Biochemist: The binder covers an exposed strand and the neighbouring loops of a Peptococcaceae phosphoesterase.

Target: MRIGVFSDTHGDLSNVPIALSRMGRLDLVLHAGDCYGDIDQLRKLVDDIPVKGVLGNCDTWCGGPREEMFEAARKKIYLVHGHLYNIKNGFHKLFLRAEELGVDVVVYGHTHRAESLLYGNILMFNPGSISRPRNQDYPSYGMLEITEQKINHRIYYIEKAY

Starting binder: MRVRPTTLDRRFAERITADVEELGPGEYRVLGIEVDPTDLSEEEFRELKRRAREIRERIERGELEELLQ

Folding the sequences together gives this model.
């Protein structure tokens, strides 16, 4: 199962078509928040591919889920923005929540920094921001390829936007 | 074109793929960098990101052939 992963688009999806072209065939697209309102535009860009998204800290006026949990190839995925878990100060609160939930993967955002770390038995995966990277990072997105046997994870960096 | 730079550091071998456009003889533009963080520690992933940035800069300086040795 091939999953495209975006986060922290902040109203700017201009680099998403390039990312979609680079990733090729996808079965699912995730958006880890900021802003949930970008989901409608993202759905138009991916056409028939399902999109799951969550509320971020910038979402004050919209209904939508604060978190999502679902299965892909018998792996449990937890999708959450991370701001309520103080993710800028480290993984520990979010990791403890993921352990309670018994998930295999956490997809989060908020920091605008790509991260991919297997901590314990849980993959902590942040695609970074495709529009507003921080700390001199380039714009980024991620891909997960999930089978019953393994979870492949990749980070992609593209040219800086002007 | 997709390019996998050669490196002597086996921790990062085959973990960086650059998507490169040739603008003219010896002139290149990096369209993107794919990194593979599988089984890396947090510190090792920071180093991988740093090396990916260095590789981008070298390619854009025209040093692509040196990276393929």
């Amino acid at each position: 199962m091939r999953i495209g992963v975006f986060s922290d688009t902040h109203g700017d999806l201009s680099n998403v078509p390039i990312a979609l072209s680079r990733m090729g065939r996808l079965d699912l697209v995730l958006h880890a928040g900021d802003c949930y309102g970008d989901i409608d535009q993202l759905r138009k860009l991916v056409d028939d591919i399902p999109v799951k998204g969550v509320l971020g800290n910038c979402d004050t006026w919209c209904g939508g889920p604060r978190e999502e949990m679902f299965e892909a190839a018998r792996k449990k995925i937890y999708l959450v923005h991370g701001h309520l878990y103080n993710i800028k100060n480290g993984f520990h609160k979010l990791f403890l929540r993921a352990e309670e939930l018994g998930v295999d993967v956490v997809v989060y955002g908020h920091t605008h920094r790509a991260e991919s770390l297997l901590y314990g038995n849980i993959l902590m995966f942040n695609p970074g921001s495709i529009s507003r990277p921080r700390n001199q990072d380039y714009p980024s997105y991620g891909m997960l390829e999930i089978t019953e046997q393994k979870i492949n994870h990749r980070i992609y960096y593209i040219e800086k936007a002007y | 074109m997709r390019v996998r730079p050669t490196t002597l550091d086996r921790r990062f071998a085959e973990r960086i793929t650059a998507d490169v456009e040739e603008l003219g003889p010896g002139e290149y533009r990096v369209l993107g960098i794919e990194v593979d963080p599988t089984d890396l520690s947090e510190e090792e992933f920071r180093e991988l990101k740093r090396r990916a940035r260095e590789i981008r800069e070298r390619i854009e300086r025209g040093e692509l052939e040196e990276l393929l040795q």

How do they meet?

Structural biologist: The binder's third strand pairs with the target's Ile155 and Tyr157, while its second helix lies alongside. Every structure and binding change here is computed, not measured.

Biochemist: Is the binder with Glu34Asp and Lys49Asn predicted to be stronger?

Structural biologist: No, much weaker. Glu34 forms a salt bridge with the target's Arg154, and Lys49 hydrogen-bonds to its Ala114 backbone. Shorter side chains may fall short, but the candidate cannot be placed reliably.

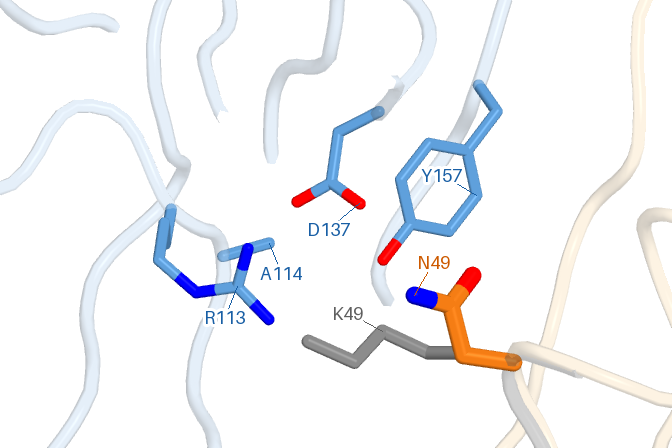
Lys49Asn on the earlier pose near Ala114 and Tyr157, with the old side chain gray, the new orange and target residues blue. Dashes in these pictures mark polar contacts in a single prediction; the description keeps to bonds found in a majority of the models.

Biochemist: Your verdict on Gly32Ala with Ile55Val?

Structural biologist: A large predicted help, so both carry forward. Gly32 only grazes the target, whereas alanine rests against its Arg22 and may steady the binder's strand. Position 55 makes no lasting contact either way. The binder's Arg56 also gains a hydrogen bond to the target's Tyr157 backbone.

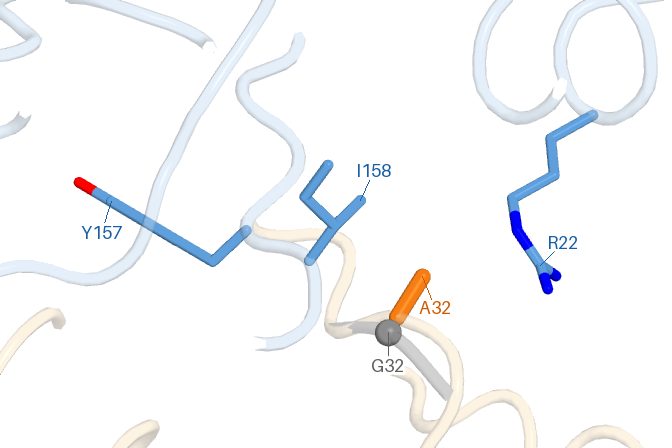
Gly32Ala beside the target's Arg22, Tyr157 and Ile158.

Biochemist: Any benefit from Asp19Glu with Phe45Lys?

Structural biologist: None; the predicted loss is large. Asp19 pairs with the target's Arg22, and Phe45 lies against its Glu115. Trading a broad ring for a flexible charge may be costly, though no dependable structure emerges.

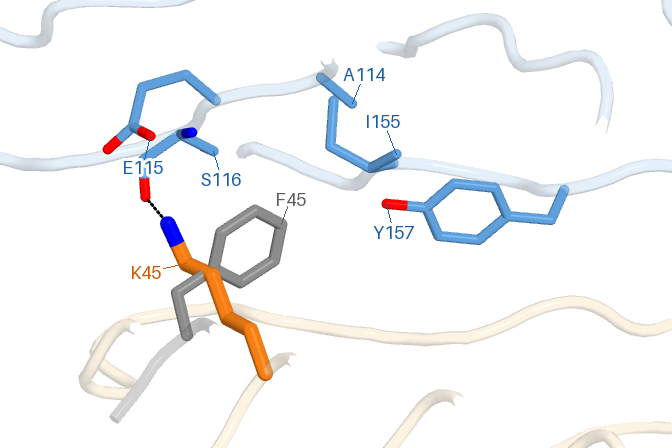
Phe45Lys near the target's Ala114, Glu115 and Tyr157.

Biochemist: Do Arg29Lys and Ala32Tyr beat the best design so far?

Structural biologist: No, predicted binding is weaker. Lysine keeps the salt bridge to the target's Glu159 but loses arginine's packing there. Tyrosine reaches beyond the target's Arg22 to Tyr156 and Ile158, so added contact need not mean improvement.

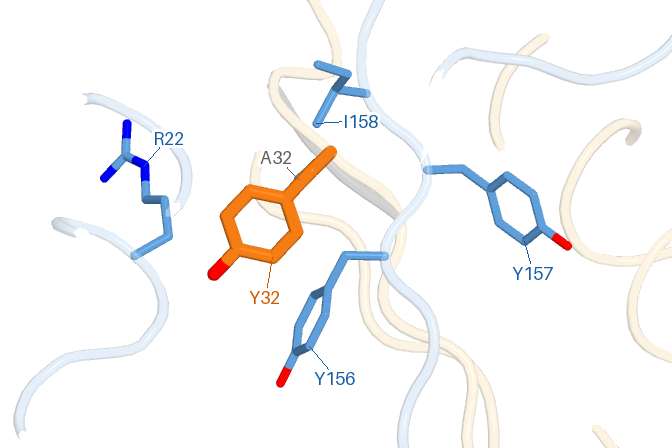
Ala32Tyr among the target's Arg22, Tyr156 and Ile158.

Biochemist: Help or hindrance: Val30Gly with Phe45Asp?

Structural biologist: A major predicted hindrance, with no trustworthy placement. Val30 only brushes the target's Glu159, but glycine could loosen the binder's strand. Aspartate replaces the ring beside the target's Glu115 with a charge that may repel it.

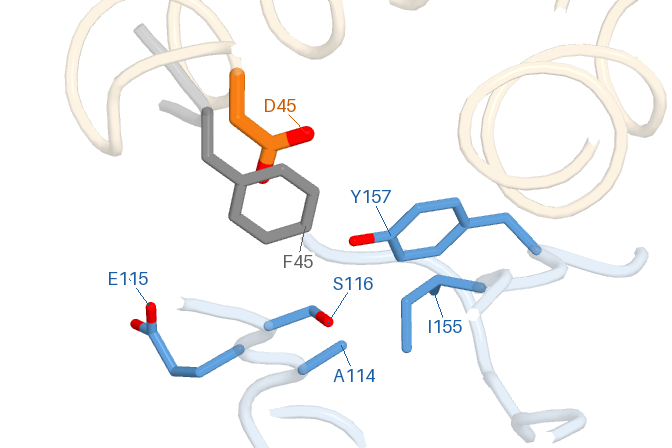
Phe45Asp on the earlier pose near the target's Ala114 and Glu115.

Biochemist: Anything gained from Glu34Ile with Lys49Gly?

Structural biologist: No, they are a predicted liability. The binder sits differently: position 34 leaves the target's Arg154 and Tyr156 for Leu118, and position 49 leaves Tyr157, scarcely reaching Phe91 and Tyr119. The original side chains probably help fix the orientation.

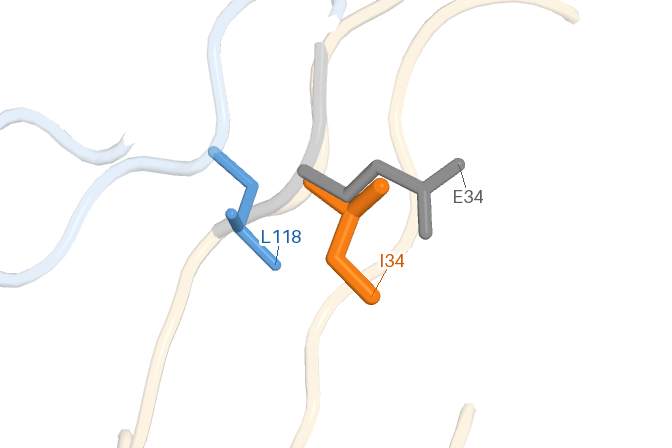
Glu34Ile by the target's Leu118, with the old binder laid onto the new pose.

Biochemist: Is the Asp36Arg and Arg56Trp candidate stronger?

Structural biologist: No, far weaker in the prediction. Arg36 still touches the target's Arg154, but like charges replace a salt bridge. Trp56 spreads from the target's Tyr138 across Tyr157, Ile158 and Glu159, yet gives up the backbone hydrogen bond.

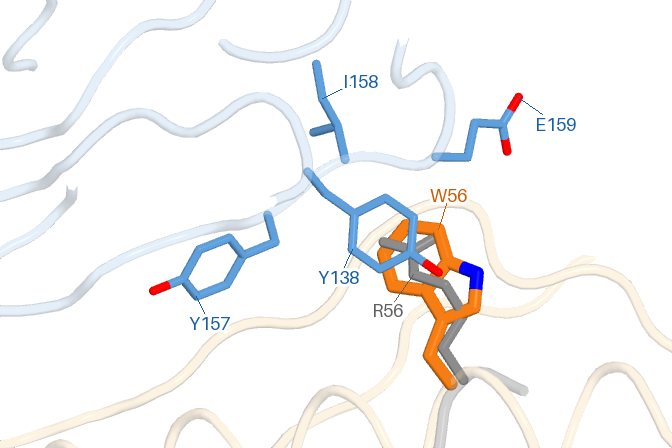
Arg56Trp against the target's Tyr138, Tyr157, Ile158 and Glu159.

Biochemist: How do you judge Glu34Val with Lys49His?

Structural biologist: A severe predicted hindrance. The binder shifts again, with Val34 on the target's Leu118 and His49 against its Phe91 and hydrogen-bonded to Glu115. These apparently cannot replace the contacts with Arg154, Tyr156 and Tyr157.

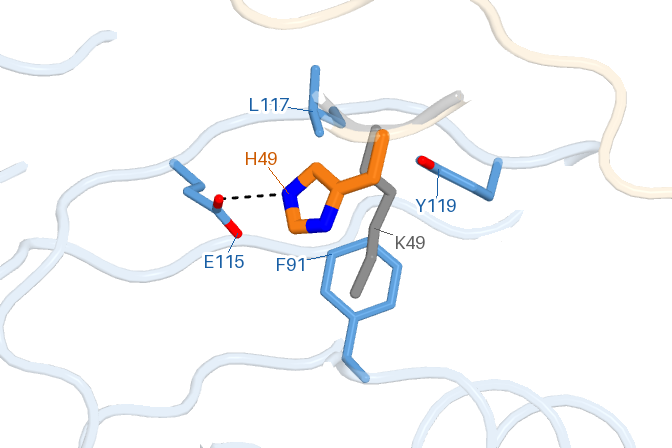
Lys49His near the target's Phe91 and Glu115, with the old binder laid onto the new pose.

Biochemist: Any advantage in Asp36Asn with Lys49Leu?

Structural biologist: None; predicted binding drops sharply, and the placement is uncertain. Asparagine lacks the charge that pairs with the target's Arg154, and leucine may fit less well than the long lysine along its Tyr157.

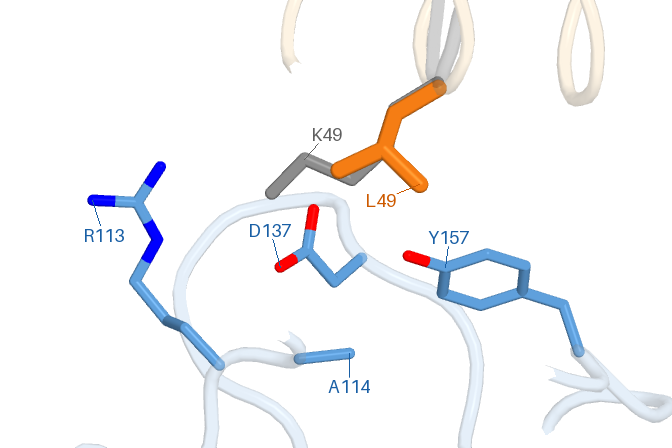
Lys49Leu on the earlier pose near the target's Ala114 and Tyr157.

Biochemist: Do Ala32Glu and Arg56Met strengthen binding?

Structural biologist: Yes, in the prediction, and both are kept. Glu32 adds a salt bridge to the target's Arg22, a hydrogen bond to Tyr141 and packing with Tyr156 and Ile158. Met56 loses arginine's hydrogen bond but nestles against the target's Tyr138, Tyr157 and Ile158, which plausibly suit its flexible, nonpolar chain. The binder's Lys49 also pairs with the target's Glu115.

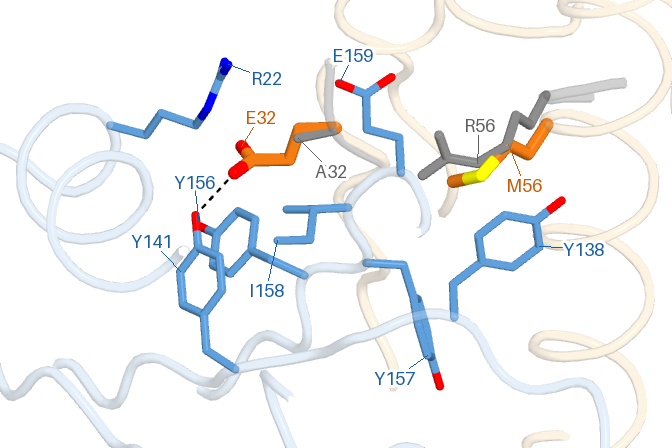
Ala32Glu and Arg56Met with the target's Arg22, Tyr138, Tyr141, Tyr157 and Ile158.

Biochemist: Your verdict on Glu32Ala with Glu60Arg?

Structural biologist: A predicted help, giving a new best design so far. Alanine surrenders glutamate's polar contacts. Position 60, previously just skimming the target's Tyr138, now forms a salt bridge with its Glu159, which the binder's Arg29 releases. The binder's Val30 gains a backbone hydrogen bond there too. This rearrangement may outweigh the losses, though neither substitution is tested alone.

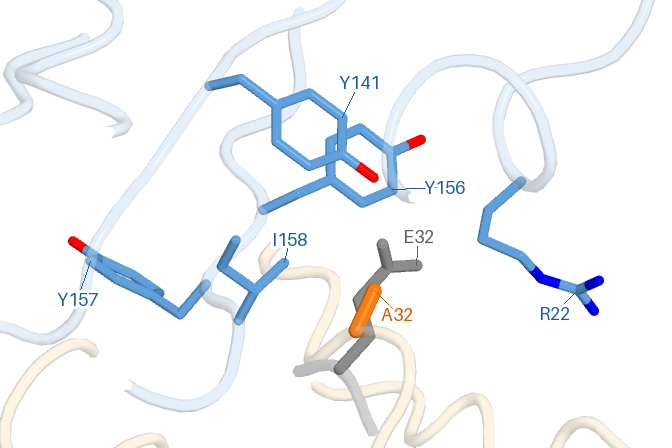
Glu32Ala near the target's Arg22, Tyr141 and Tyr156.

Biochemist: Any benefit from Pro37Asp with Arg53Val?

Structural biologist: None, a heavy predicted loss. Proline sits against the target's Ser116 and His153; aspartate hydrogen-bonds to both, but may sacrifice loop rigidity. Val53 keeps the target's Tyr138 and loses Gln136, while the binder's Lys49 loses its polar contacts.

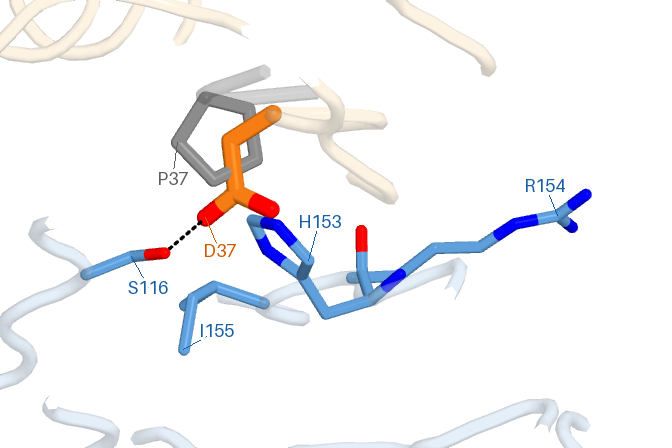
Pro37Asp beside the target's Ser116 and His153.

Biochemist: Is the Arg53Ser and Glu57Ile candidate stronger?

Structural biologist: No, it is predicted to be equivalent, and is not kept. Ser53 likewise retains the target's Tyr138 without Gln136, and position 57 remains peripheral. The binder's Lys49 switches from the target's Ala114 and Glu115 to Asp137. Arg53 seems dispensable, which casts suspicion on Pro37Asp in the previous candidate.

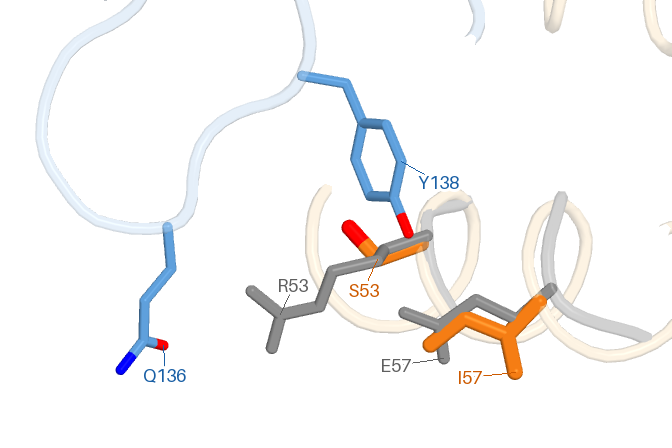
Arg53Ser and Glu57Ile near the target's Gln136 and Tyr138.

Biochemist: Help or hindrance: Asp19Ile with Ile33Val?

Structural biologist: A predicted hindrance. Isoleucine cannot keep the salt bridge to the target's Arg22. Val33 preserves backbone pairing with its Tyr157, but the binder's Glu34 loses its salt bridge and Val30 its hydrogen bond.

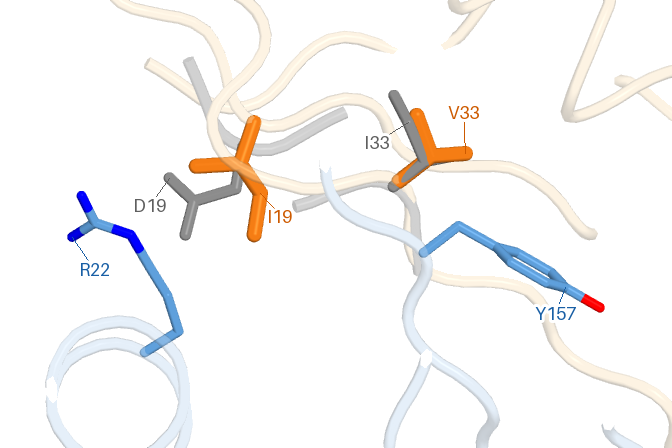
Ile33Val and Asp19Ile with the target's Tyr157 and Arg22.

Biochemist: Anything gained from Met56Lys with Arg60Met?

Structural biologist: No, a large predicted loss, without a credible docked structure. Lysine brings charge to methionine's largely nonpolar site, while Met60 cannot form a salt bridge with the target's Glu159. Either could matter.

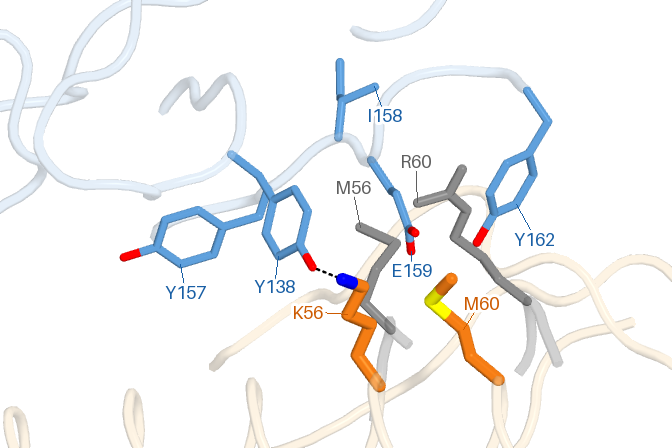
Met56Lys and Arg60Met near the target's Tyr138, Ile158 and Glu159.

Biochemist: Do Lys49Phe and Arg60Ser make a stronger binder?

Structural biologist: No, a far weaker one by prediction, with its position unresolved. The substitutions remove the positive partners of the target's Glu115 and Glu159, and phenylalanine's ring cannot supply lysine's hydrogen bond to Ala114.

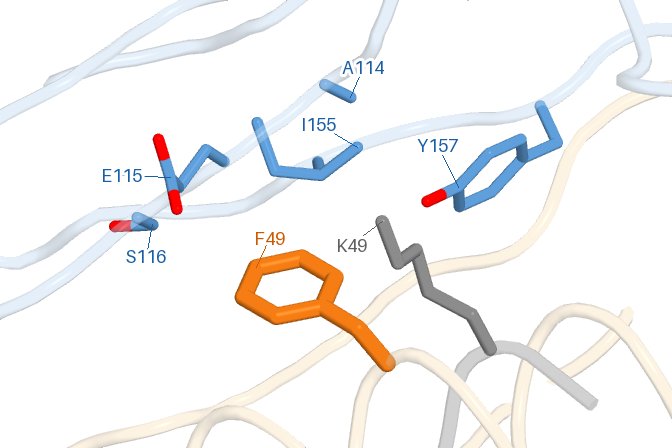
Lys49Phe near the target's Ala114, Glu115 and Tyr157.

Biochemist: Which design is best overall?

Structural biologist: The one carrying Gly32Ala, Ile55Val, Arg56Met and Glu60Arg. Its interface is confidently modelled, and its predicted binding is far better than the starting binder's.

Final binder: MRVRPTTLDRRFAERITADVEELGPGEYRVLAIEVDPTDLSEEEFRELKRRAREVMERIRRGELEELLQ

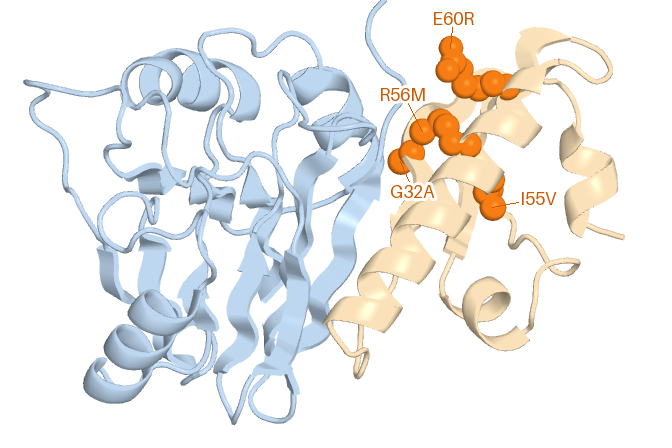
The final complex, with the target pale blue, the binder pale orange and changed side chains as orange spheres.

Biochemist: What does this target want from a binder?

Structural biologist: Substitutions come in pairs, so individual preferences are inferred. The predictions favor backbone pairing from binder positions 33 and 35 to the target's Tyr157 and Ile155, surrounded by complementary charges: Asp19 for the target's Arg22, Glu34 and Asp36 for its Arg154, Lys49 for its Glu115 and Arg60 for its Glu159.

They also favor nonpolar packing from the binder's Pro37, Phe45 and Met56, and alanine or glutamate at 32, while 53 and 57 look tolerant. They argue against shortening or neutralizing the charged anchors, putting charge at 37 or 45, and adding bulky rings at 32 or 56 merely to gain contact.